Tuning a nanobody against a SnoaL-like domain-containing protein

The starting design is a nanobody whose CDR loops lie across strands and neighbouring loops of its target, a SnoaL-like domain-containing protein.

Starting nanobody: QVQLQESGGGLVQAGGSLRLSCAASGSTSDIKLTGWYRQAPGKEREFVAGIYKSGGTSYADSVKGRFTISRDNDTVYLQMNSLKPEDTAVYYCAAYVLDRDDGDTISIYWGQGTQVTVSS

Target: MNDNDLLLNLNDRRFVMVSSTASAVDPDGPTEFTYRESDGIIWGDYTGDTVVHGRFVGTRDGDRLEITYVHLLKNGERAGGQGGSRIETLPDGRLRLVEEFQFAGDDTPHVSVCAEVTGI

The predicted pose of the binder on its target:
């Protein structure tokens, strides 16, 4: 266990998707994520872009997340998958999440970047 | 800026092997995902294999068990065994790069392609 593990906690932190290989990000309504965490268990929800509502659950070990997610799209379709994220700490203390994921039943790899939102 | 140089293509008999290389140069520390795609004449480009920065890999069903993707520093390899005439295509390397200076966008960089021809 290193000092980052002891200090890092995602509970009540919010992120917005900045970029994704899986979809275009609408700068006027990007996907926003709300994270909760207790004892390395991660969960939360998201909405924005084409997502009406999404949920995720997983684990954090240090700067790495492993998650499973499901969501409802505006066109009425449902999607889900699993993936991982690397947490990066910016010089100002905000976090960046770099997500590696694949949709269920699809071998195509994707990467997304989310940036923490503070001072709402 | 990232530049990709593929090599290792060629003509091989069915059942043979080839090893493709994708050497990356430029701002390579921000590559988050490198993949191989292929395009046969008259067909759409399709995913073959990918490797995340974390080391996780993914393969299209059509190549599982025959192809292996790996990375050594800034070079990504595709070992192709038990080649079939159906594997004949131009193989493209793609790198997905986090652009920290442009709002954390993910940009896609493509190599020029290398021809793989598998004769019966």
């Amino acid at each position: 266990m290193n000092d980052n593990d002891l200090l890092l906690n995602l509970n009540d932190r919010r992120f917005v998707m900045v970029s994704s290989t899986a979809s275009a990000v609408d700068p006027d309504g990007p996907t926003e994520f709300t994270y909760r965490e207790s004892d390395g268990i991660i969960w939360g929800d998201y909405t924005g872009d084409t997502v009406v509502h999404g949920r995720f659950v997983g684990t954090r070990d240090g700067d790495r997340l492993e998650i499973t997610y499901v969501h409802l799209l505006k066109n009425g379709e449902r999607a889900g998958g699993q993936g991982g994220s690397r947490i990066e700490t910016l010089p100002d203390g905000r976090l960046r999440l770099v997500e590696e994921f694949q949709f269920a039943g699809d071998d195509t790899p994707h990467v997304s970047v989310c940036a923490e939102v503070t001072g709402i | 800026q990232v530049q990709l140089q593929e090599s290792g293509g060629g003509l091989v008999q069915a059942g043979g092997s080839l090893r493709l290389s994708c050497a990356a140069s430029g701002s390579t520390s921000d590559i988050k995902l490198t993949g191989w795609y292929r395009q046969a004449p008259g067909k759409e480009r399709e995913f073959v294999a990918g490797i995340y920065k974390s080391g996780g890999t993914s393969y299209a069903d059509s190549v599982k068990g025959r192809f292996t993707i790996s990375r050594d520093n800034d070079t990504v390899y595709l070992q192709m065994n038990s080649l079939k005439p159906e594997d004949t295509a131009v193989y493209y390397c793609a790198a997905y790069v986090l652009d920290r200076d442009d709002g954390d966008t993910i940009s896609i960089y493509w190599g020029q392609g290398t021809q793989v021809t598998v004769s019966s």

Numbering is sequential along each chain, not by an antibody scheme. CDR1 rests on target Val98 and Val111, CDR2 meets target Glu100 and Gln102, and CDR3 spans target Ser19, Arg96 and Val113. The framework reaches the target loop at Asp107 to Pro109. All structures and binding changes here are computed, not measured. Each mutant alters the parent sequence, meaning the best nanobody so far.

1. In the nanobody, Lys53 grazes target Glu100, Ser58 hydrogen-bonds to target Gln102 and Asp107, and Asp104 pairs with target Arg96. Is K53L/S58D/D104N worth pursuing? Result: No, predicted binding is far worse. No reliable pose emerges, though losing a salt bridge and placing an acid near target Asp107 are plausible costs.

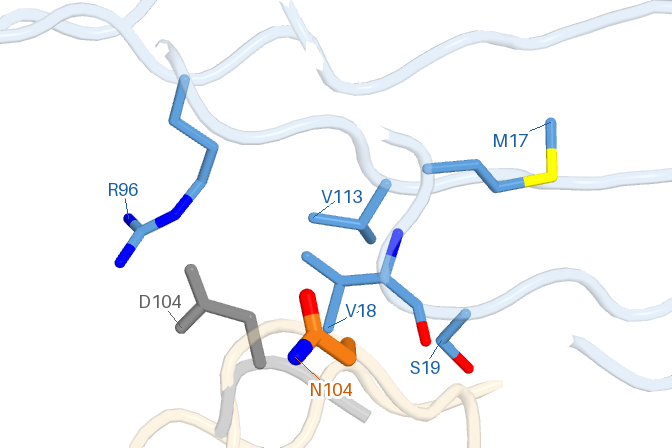
D104N on the parent's pose near target Arg96, with the old side chain gray, the new orange and target residues blue. These views use one predicted model apiece and draw its polar contacts as dashes; the description keeps to bonds found in a majority of the models.

2. Besides the polar links of Ser58 and Asp104, the nanobody rests Leu98 against target Arg96 and Val113. How does affinity change with S58T/L98G/D104H? Result: Predicted affinity falls. Thr58 still bonds to target Gln102, but Gly98 loses contact and His104 forms no salt bridge, suggesting a loosened CDR3.

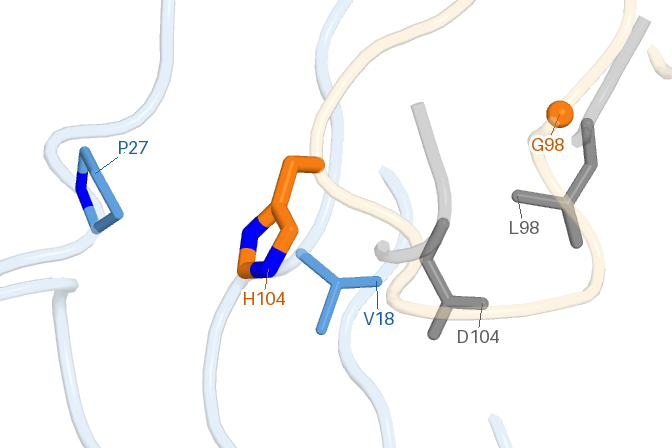
D104H and L98G near target Val18 and Pro27, with the parent laid onto the new pose.

3. Gly56 in CDR2 has no lasting contact, and Tyr96 in CDR3 leans on target Thr21. Is binding lost with G56R/Y96F? Result: No, predicted binding improves, and this becomes the parent sequence. Arg56 forms salt bridges with target Glu66 and Glu100, while Phe96 keeps the old packing. The charge pairing probably helps, although neither mutation is tested alone.

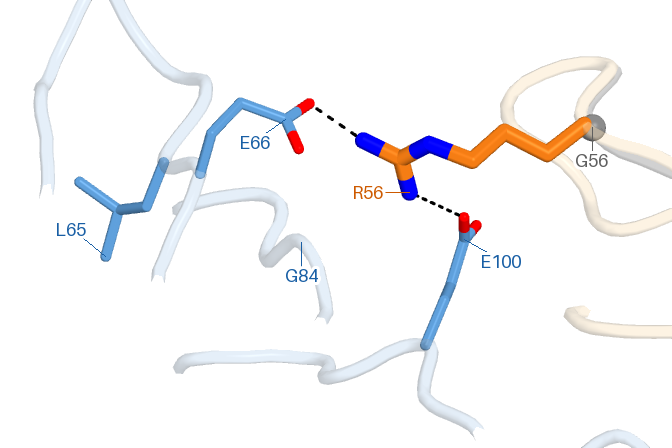
G56R with target Glu66 and Glu100.

4. Nanobody Leu33 and Tyr52 cover target Pro109 and Val111, and the tyrosine also hydrogen-bonds to target Gln102 and nearby backbone. Phe96 touches target Thr21. Is L33F/Y52M/F96Y worth keeping? Result: No, it is predicted to bind far worse. Tyr96 gains contacts, but Phe33 leaves target Val111, and Met52 loses target Pro109 and the hydrogen bonds. The central fit seems disrupted.

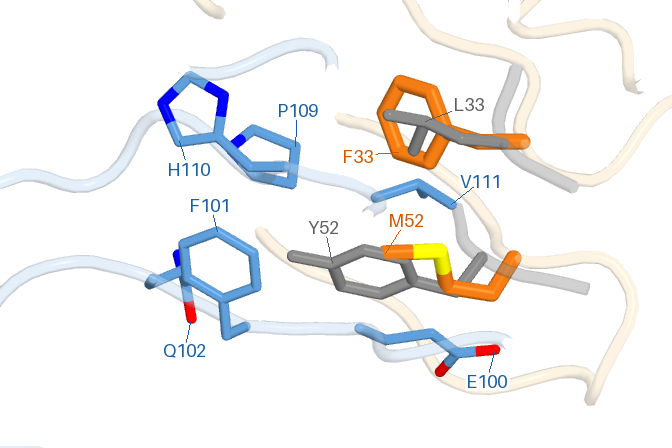
Y52M and L33F with target Glu100, Pro109 and Val111.

5. In CDR3, Arg100 pairs with target Glu88 but sits near the positive target Arg96, while Thr105 brushes target Ser19. What does R100Y/T105Q do to affinity? Result: Predicted affinity rises, and both mutations are carried forward. Tyr100 hydrogen-bonds to target Glu88 and lies against Arg96, plausibly relieving repulsion. Gln105 bonds to the backbone of target Val18.

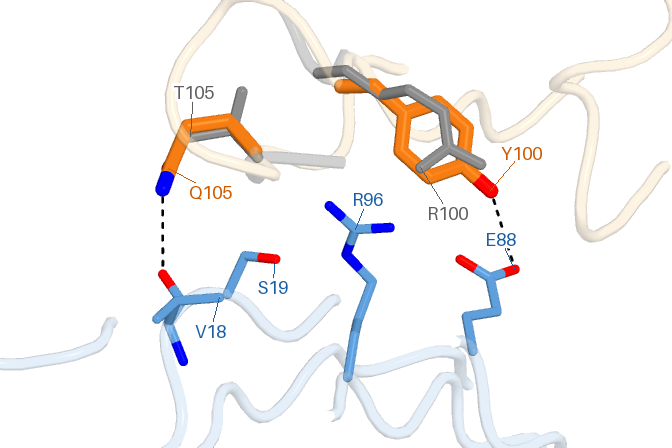
R100Y and T105Q with target Val18, Ser19, Glu88 and Arg96.

6. Nanobody Leu33 and Tyr52 share the nonpolar patch at target Pro109 and Val111. Does L33N/Y52E cost binding? Result: Yes, predicted binding declines sharply. The mutant cannot be placed with confidence. Polar side chains probably suit this patch poorly, especially an acid beside target Glu100.

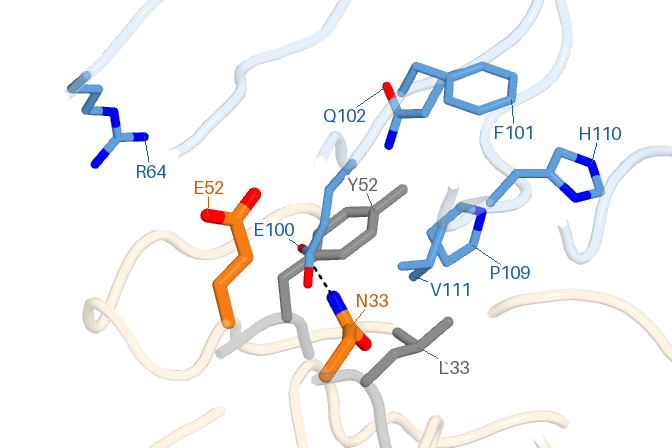
Y52E and L33N with target Glu100, Pro109 and Val111.

7. Nanobody Tyr52 covers that patch, Arg56 pairs with target Glu66 and Glu100, and Ile106 nestles among target Ser19, Thr21 and Val113. Is Y52M/R56H/I106F worth pursuing? Result: No, modelled binding is worse. Phe106 keeps the same neighbours, but Met52 lacks the tyrosine's hydrogen bonds and His56 trades salt bridges for a bond to target Gln102. CDR2 is the likelier source of the loss.

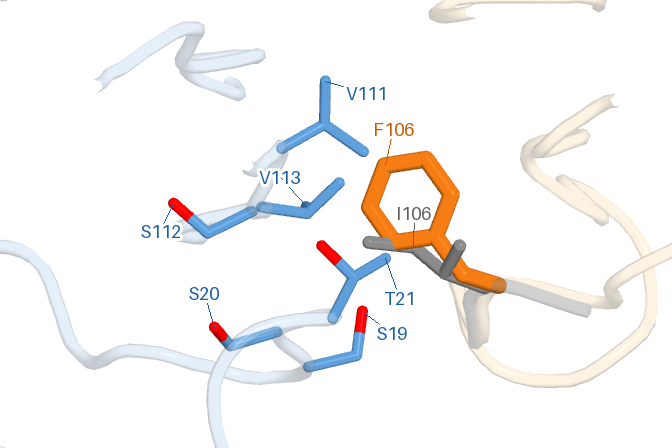
I106F with target Ser19, Thr21, Val111 and Val113.

8. Nanobody Tyr52 hydrogen-bonds to target Phe101, Gln102 and His110, while Lys53 hardly reaches target Glu100. How does affinity respond to Y52F/K53W? Result: Predicted affinity holds about steady, and the parent sequence stays. Phe52 keeps the packing without those bonds, and Trp53 lies along target Val98 to Glu100. Either the hydroxyl matters little or the tryptophan offsets its loss.

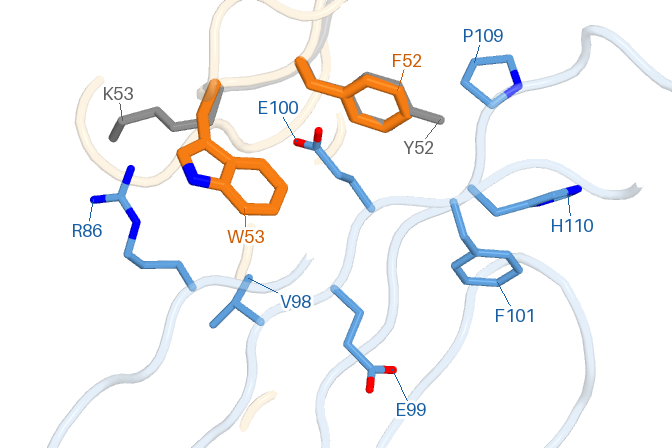
Y52F and K53W with target Val98, Glu100 and Pro109.

9. Nanobody Lys53 skims target Glu100, whereas Arg56 engages both it and target Glu66. Is binding lost with K53H/R56K? Result: No, predicted binding is roughly preserved, though neither mutation is kept. His53 remains peripheral and Lys56 pairs with target Glu66, so a positive charge reaching that acid may suffice.

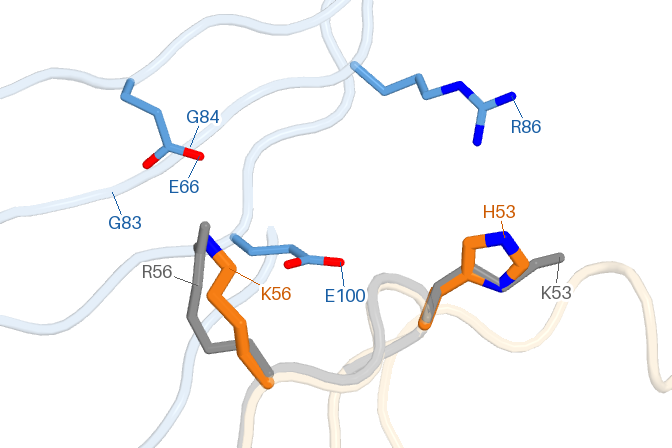
R56K and K53H with target Glu66 and Glu100.

10. Nanobody Tyr52 lies against target Glu100, and Tyr100 against target Glu88 and Arg96. Is Y52D/Y100L worth keeping? Result: No, it is expected to bind far worse. Asp52 puts negative charge beside target Glu100, and Leu100 only grazes target Arg96. Repulsion probably compounds the lost packing.

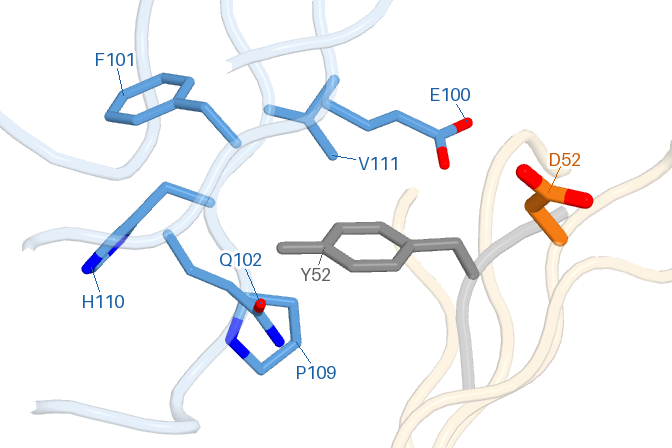
Y52D with target Glu100, Gln102 and Pro109.

11. Nanobody Tyr52 and Ser58 both bond to target Gln102, and Tyr100 to target Glu88. What happens to affinity with Y52P/S58D/Y100D? Result: Predicted affinity falls steeply. There is no dependable pose to explain it, but proline may distort CDR2, and each aspartate would face a target acid.

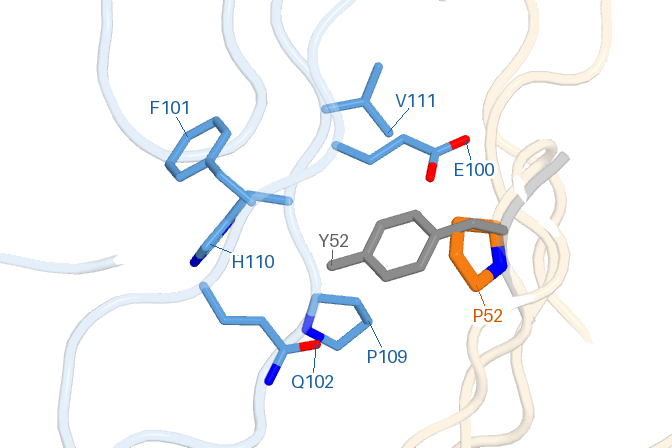
Y52P on the parent's pose, near target Glu100, Pro109 and Val111.

12. Nanobody Leu33 and Tyr52 both touch target Pro109 and Val111. Does binding suffer with L33I/Y52L? Result: Yes, predicted binding drops greatly. Ile33 holds the patch, but Leu52 touches only target Glu100. Hydrophobicity alone apparently cannot replace the broad aromatic ring.

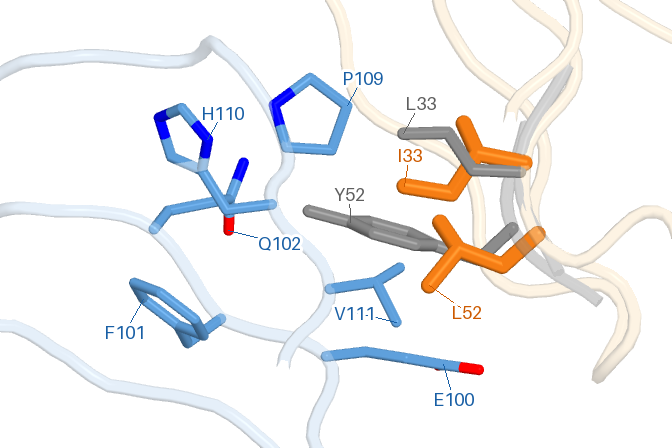
Y52L and L33I with target Glu100, Pro109, His110 and Val111.

13. In CDR2, Ser54 bonds to target Glu100 through both backbone and side chain, and Ser58 to target Gln102 and Asp107. Is S54P/S58T worth pursuing? Result: No, predicted binding is worse. Thr58 keeps its bonds, but Pro54 has no donor to offer, and nanobody Arg56 loses its bridge to target Glu66. The proline is the likelier cause.

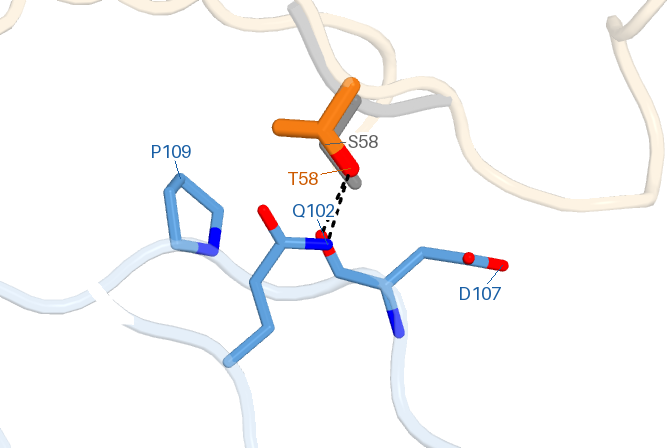
S58T with target Gln102, Asp107 and Pro109.

14. Nanobody Arg56 bridges target Glu66 and Glu100, while Gly103 brushes target Val18. How does affinity change with R56F/G103M? Result: Predicted affinity falls. Phe56 merely skims target Arg64 and Met103 adds no firm contact, which points to the missing salt bridges.

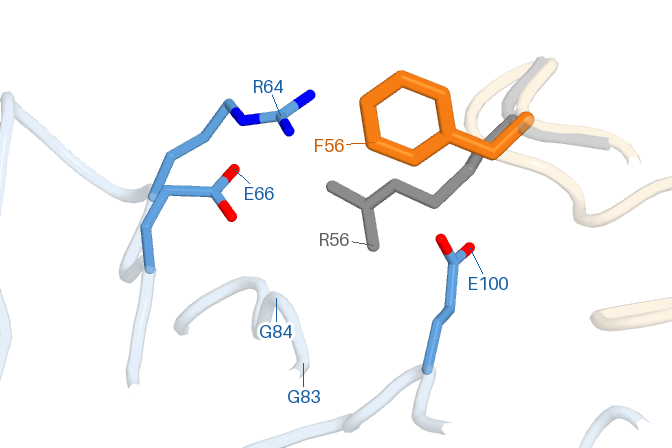
R56F with target Arg64, Glu66 and Glu100.

15. Nanobody Tyr52 covers target Pro109 and Val111, Ser58 bonds to target Gln102, and Tyr100 to target Glu88. Is binding lost with Y52S/S58R/Y100R? Result: Yes, modelled binding declines. Ser52 and Arg58 both engage target Glu100, and Arg58 reaches target Pro109. This seemingly cannot offset the missing ring and the return of nanobody Arg100 beside target Arg96.

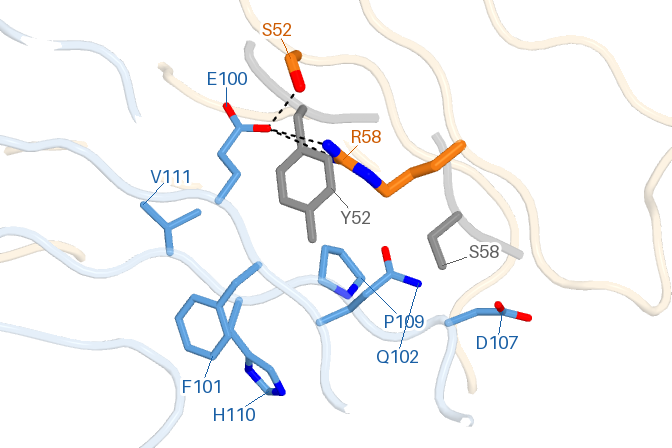
Y52S and S58R with target Glu100, Gln102 and Pro109.

16. Lys32 in CDR1 pairs with target Glu88 and lies on target Val98 and Val111. Nanobody Tyr52 covers the central patch, and Lys53 grazes target Glu100. Is K32L/Y52F/K53W worth keeping? Result: Yes, it is predicted to bind better and becomes the parent sequence. Leu32 and Phe52 retain the packing, while Trp53 meets target Arg64 and Arg86 and bonds to target Glu100. Only K32L separates this from mutant 8, so it supplies the gain in this setting, perhaps because leucine suits the valines without burying a charge.

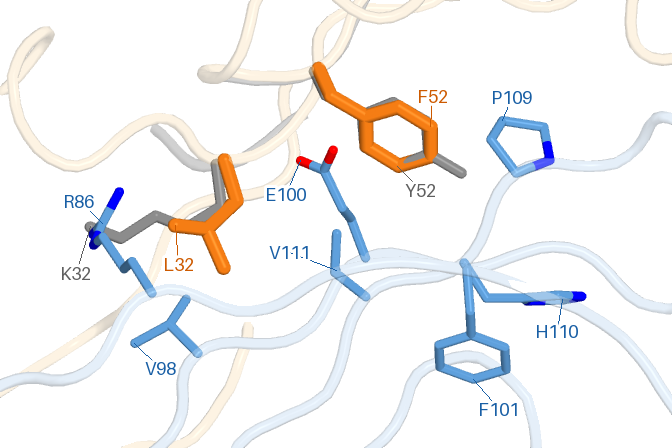
Y52F and K32L with target Val98, Glu100, Pro109 and Val111.

17. In CDR3, Phe96 touches target Thr21, and Tyr100 now hydrogen-bonds to target Arg86 and Glu88. What does F96V/Y100F do to affinity? Result: Predicted affinity falls. Val96 still reaches target Thr21 and adds Val111, but Phe100 retains only target Arg96, suggesting that this hydroxyl matters.

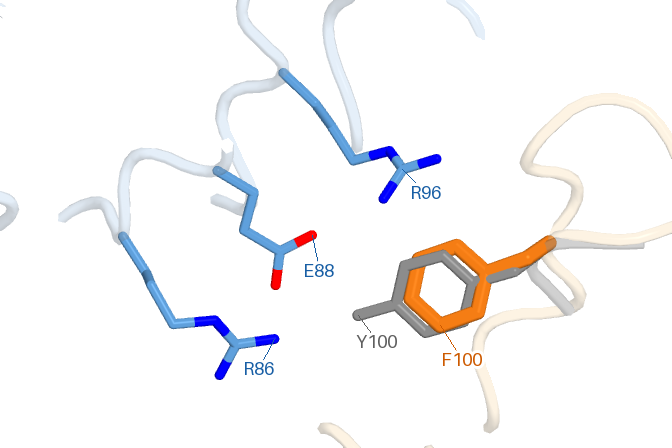
Y100F with target Arg86, Glu88 and Arg96.

18. Nanobody Trp53 rests on target Arg64 and Arg86, and Ser58 bonds to target Gln102 and the Asp107 backbone. Does W53Y/S58K cost binding? Result: Yes, predicted binding declines. Tyr53 finds new backbone bonds but leaves target Arg64, and Lys58 touches target Gln102 without the serine's bonds. Either change could be responsible.

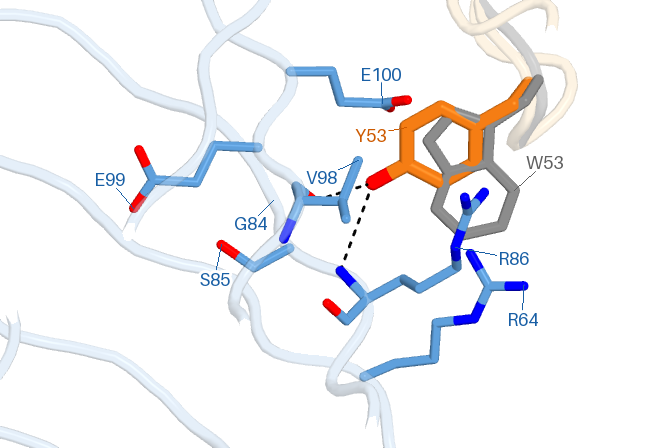
W53Y with target Arg64, Arg86, Val98 and Glu100.

19. Nanobody Ser54 bonds to target Glu100, and Asp104 pairs with target Arg96. Is S54K/D104I worth pursuing? Result: No, predicted binding is far worse. Lys54 lies against target Arg64, Ile104 packs without a salt bridge, and nanobody Trp53 and Arg56 lose contacts. Polar anchoring probably weakens in both loops.

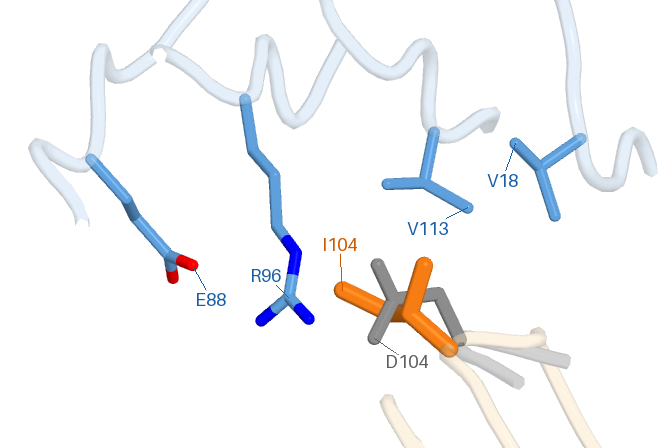
D104I with target Val18, Arg96 and Val113.

The best design is mutant 16, predicted to bind far better than the start. It carries K32L, Y52F, K53W, G56R, Y96F, R100Y and T105Q.

Final nanobody: QVQLQESGGGLVQAGGSLRLSCAASGSTSDILLTGWYRQAPGKEREFVAGIFWSGRTSYADSVKGRFTISRDNDTVYLQMNSLKPEDTAVYYCAAFVLDYDDGDQISIYWGQGTQVTVSS

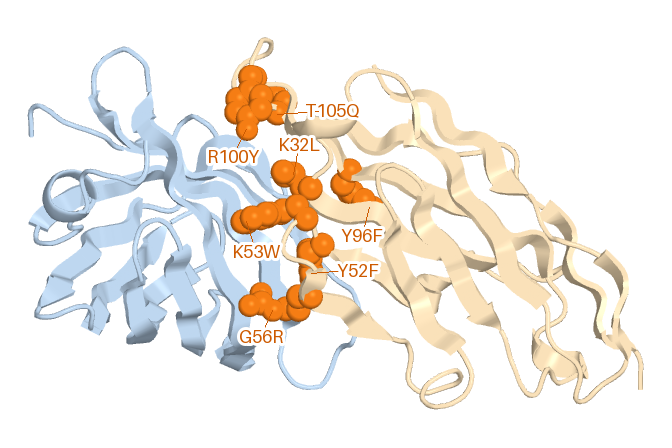
The final complex, with the target pale blue, the nanobody pale orange and side chains that differ from the start as orange spheres.

Against this target, the predictions favor a nonpolar centre over target Val98, Pro109 and Val111, supplied by leucines at nanobody positions 32 and 33 and an aromatic ring at 52. Nanobody Leu98 and Ile106 extend the packing to target Val113, and Trp53 fits against target Arg64 and Arg86.

Around that centre, they favor matched polar partners: a positive residue at 56 for target Glu66, serines at 54 and 58 for target Glu100 and Gln102, tyrosine at 100 for target Arg86 and Glu88, and aspartate at 104 for target Arg96. Because the mutations come in groups, most single-position preferences are inferences. On that footing, the predictions argue against removing the ring at 52, placing acids at 52, 58 or 100, and giving up the salt bridges at 56 and 104.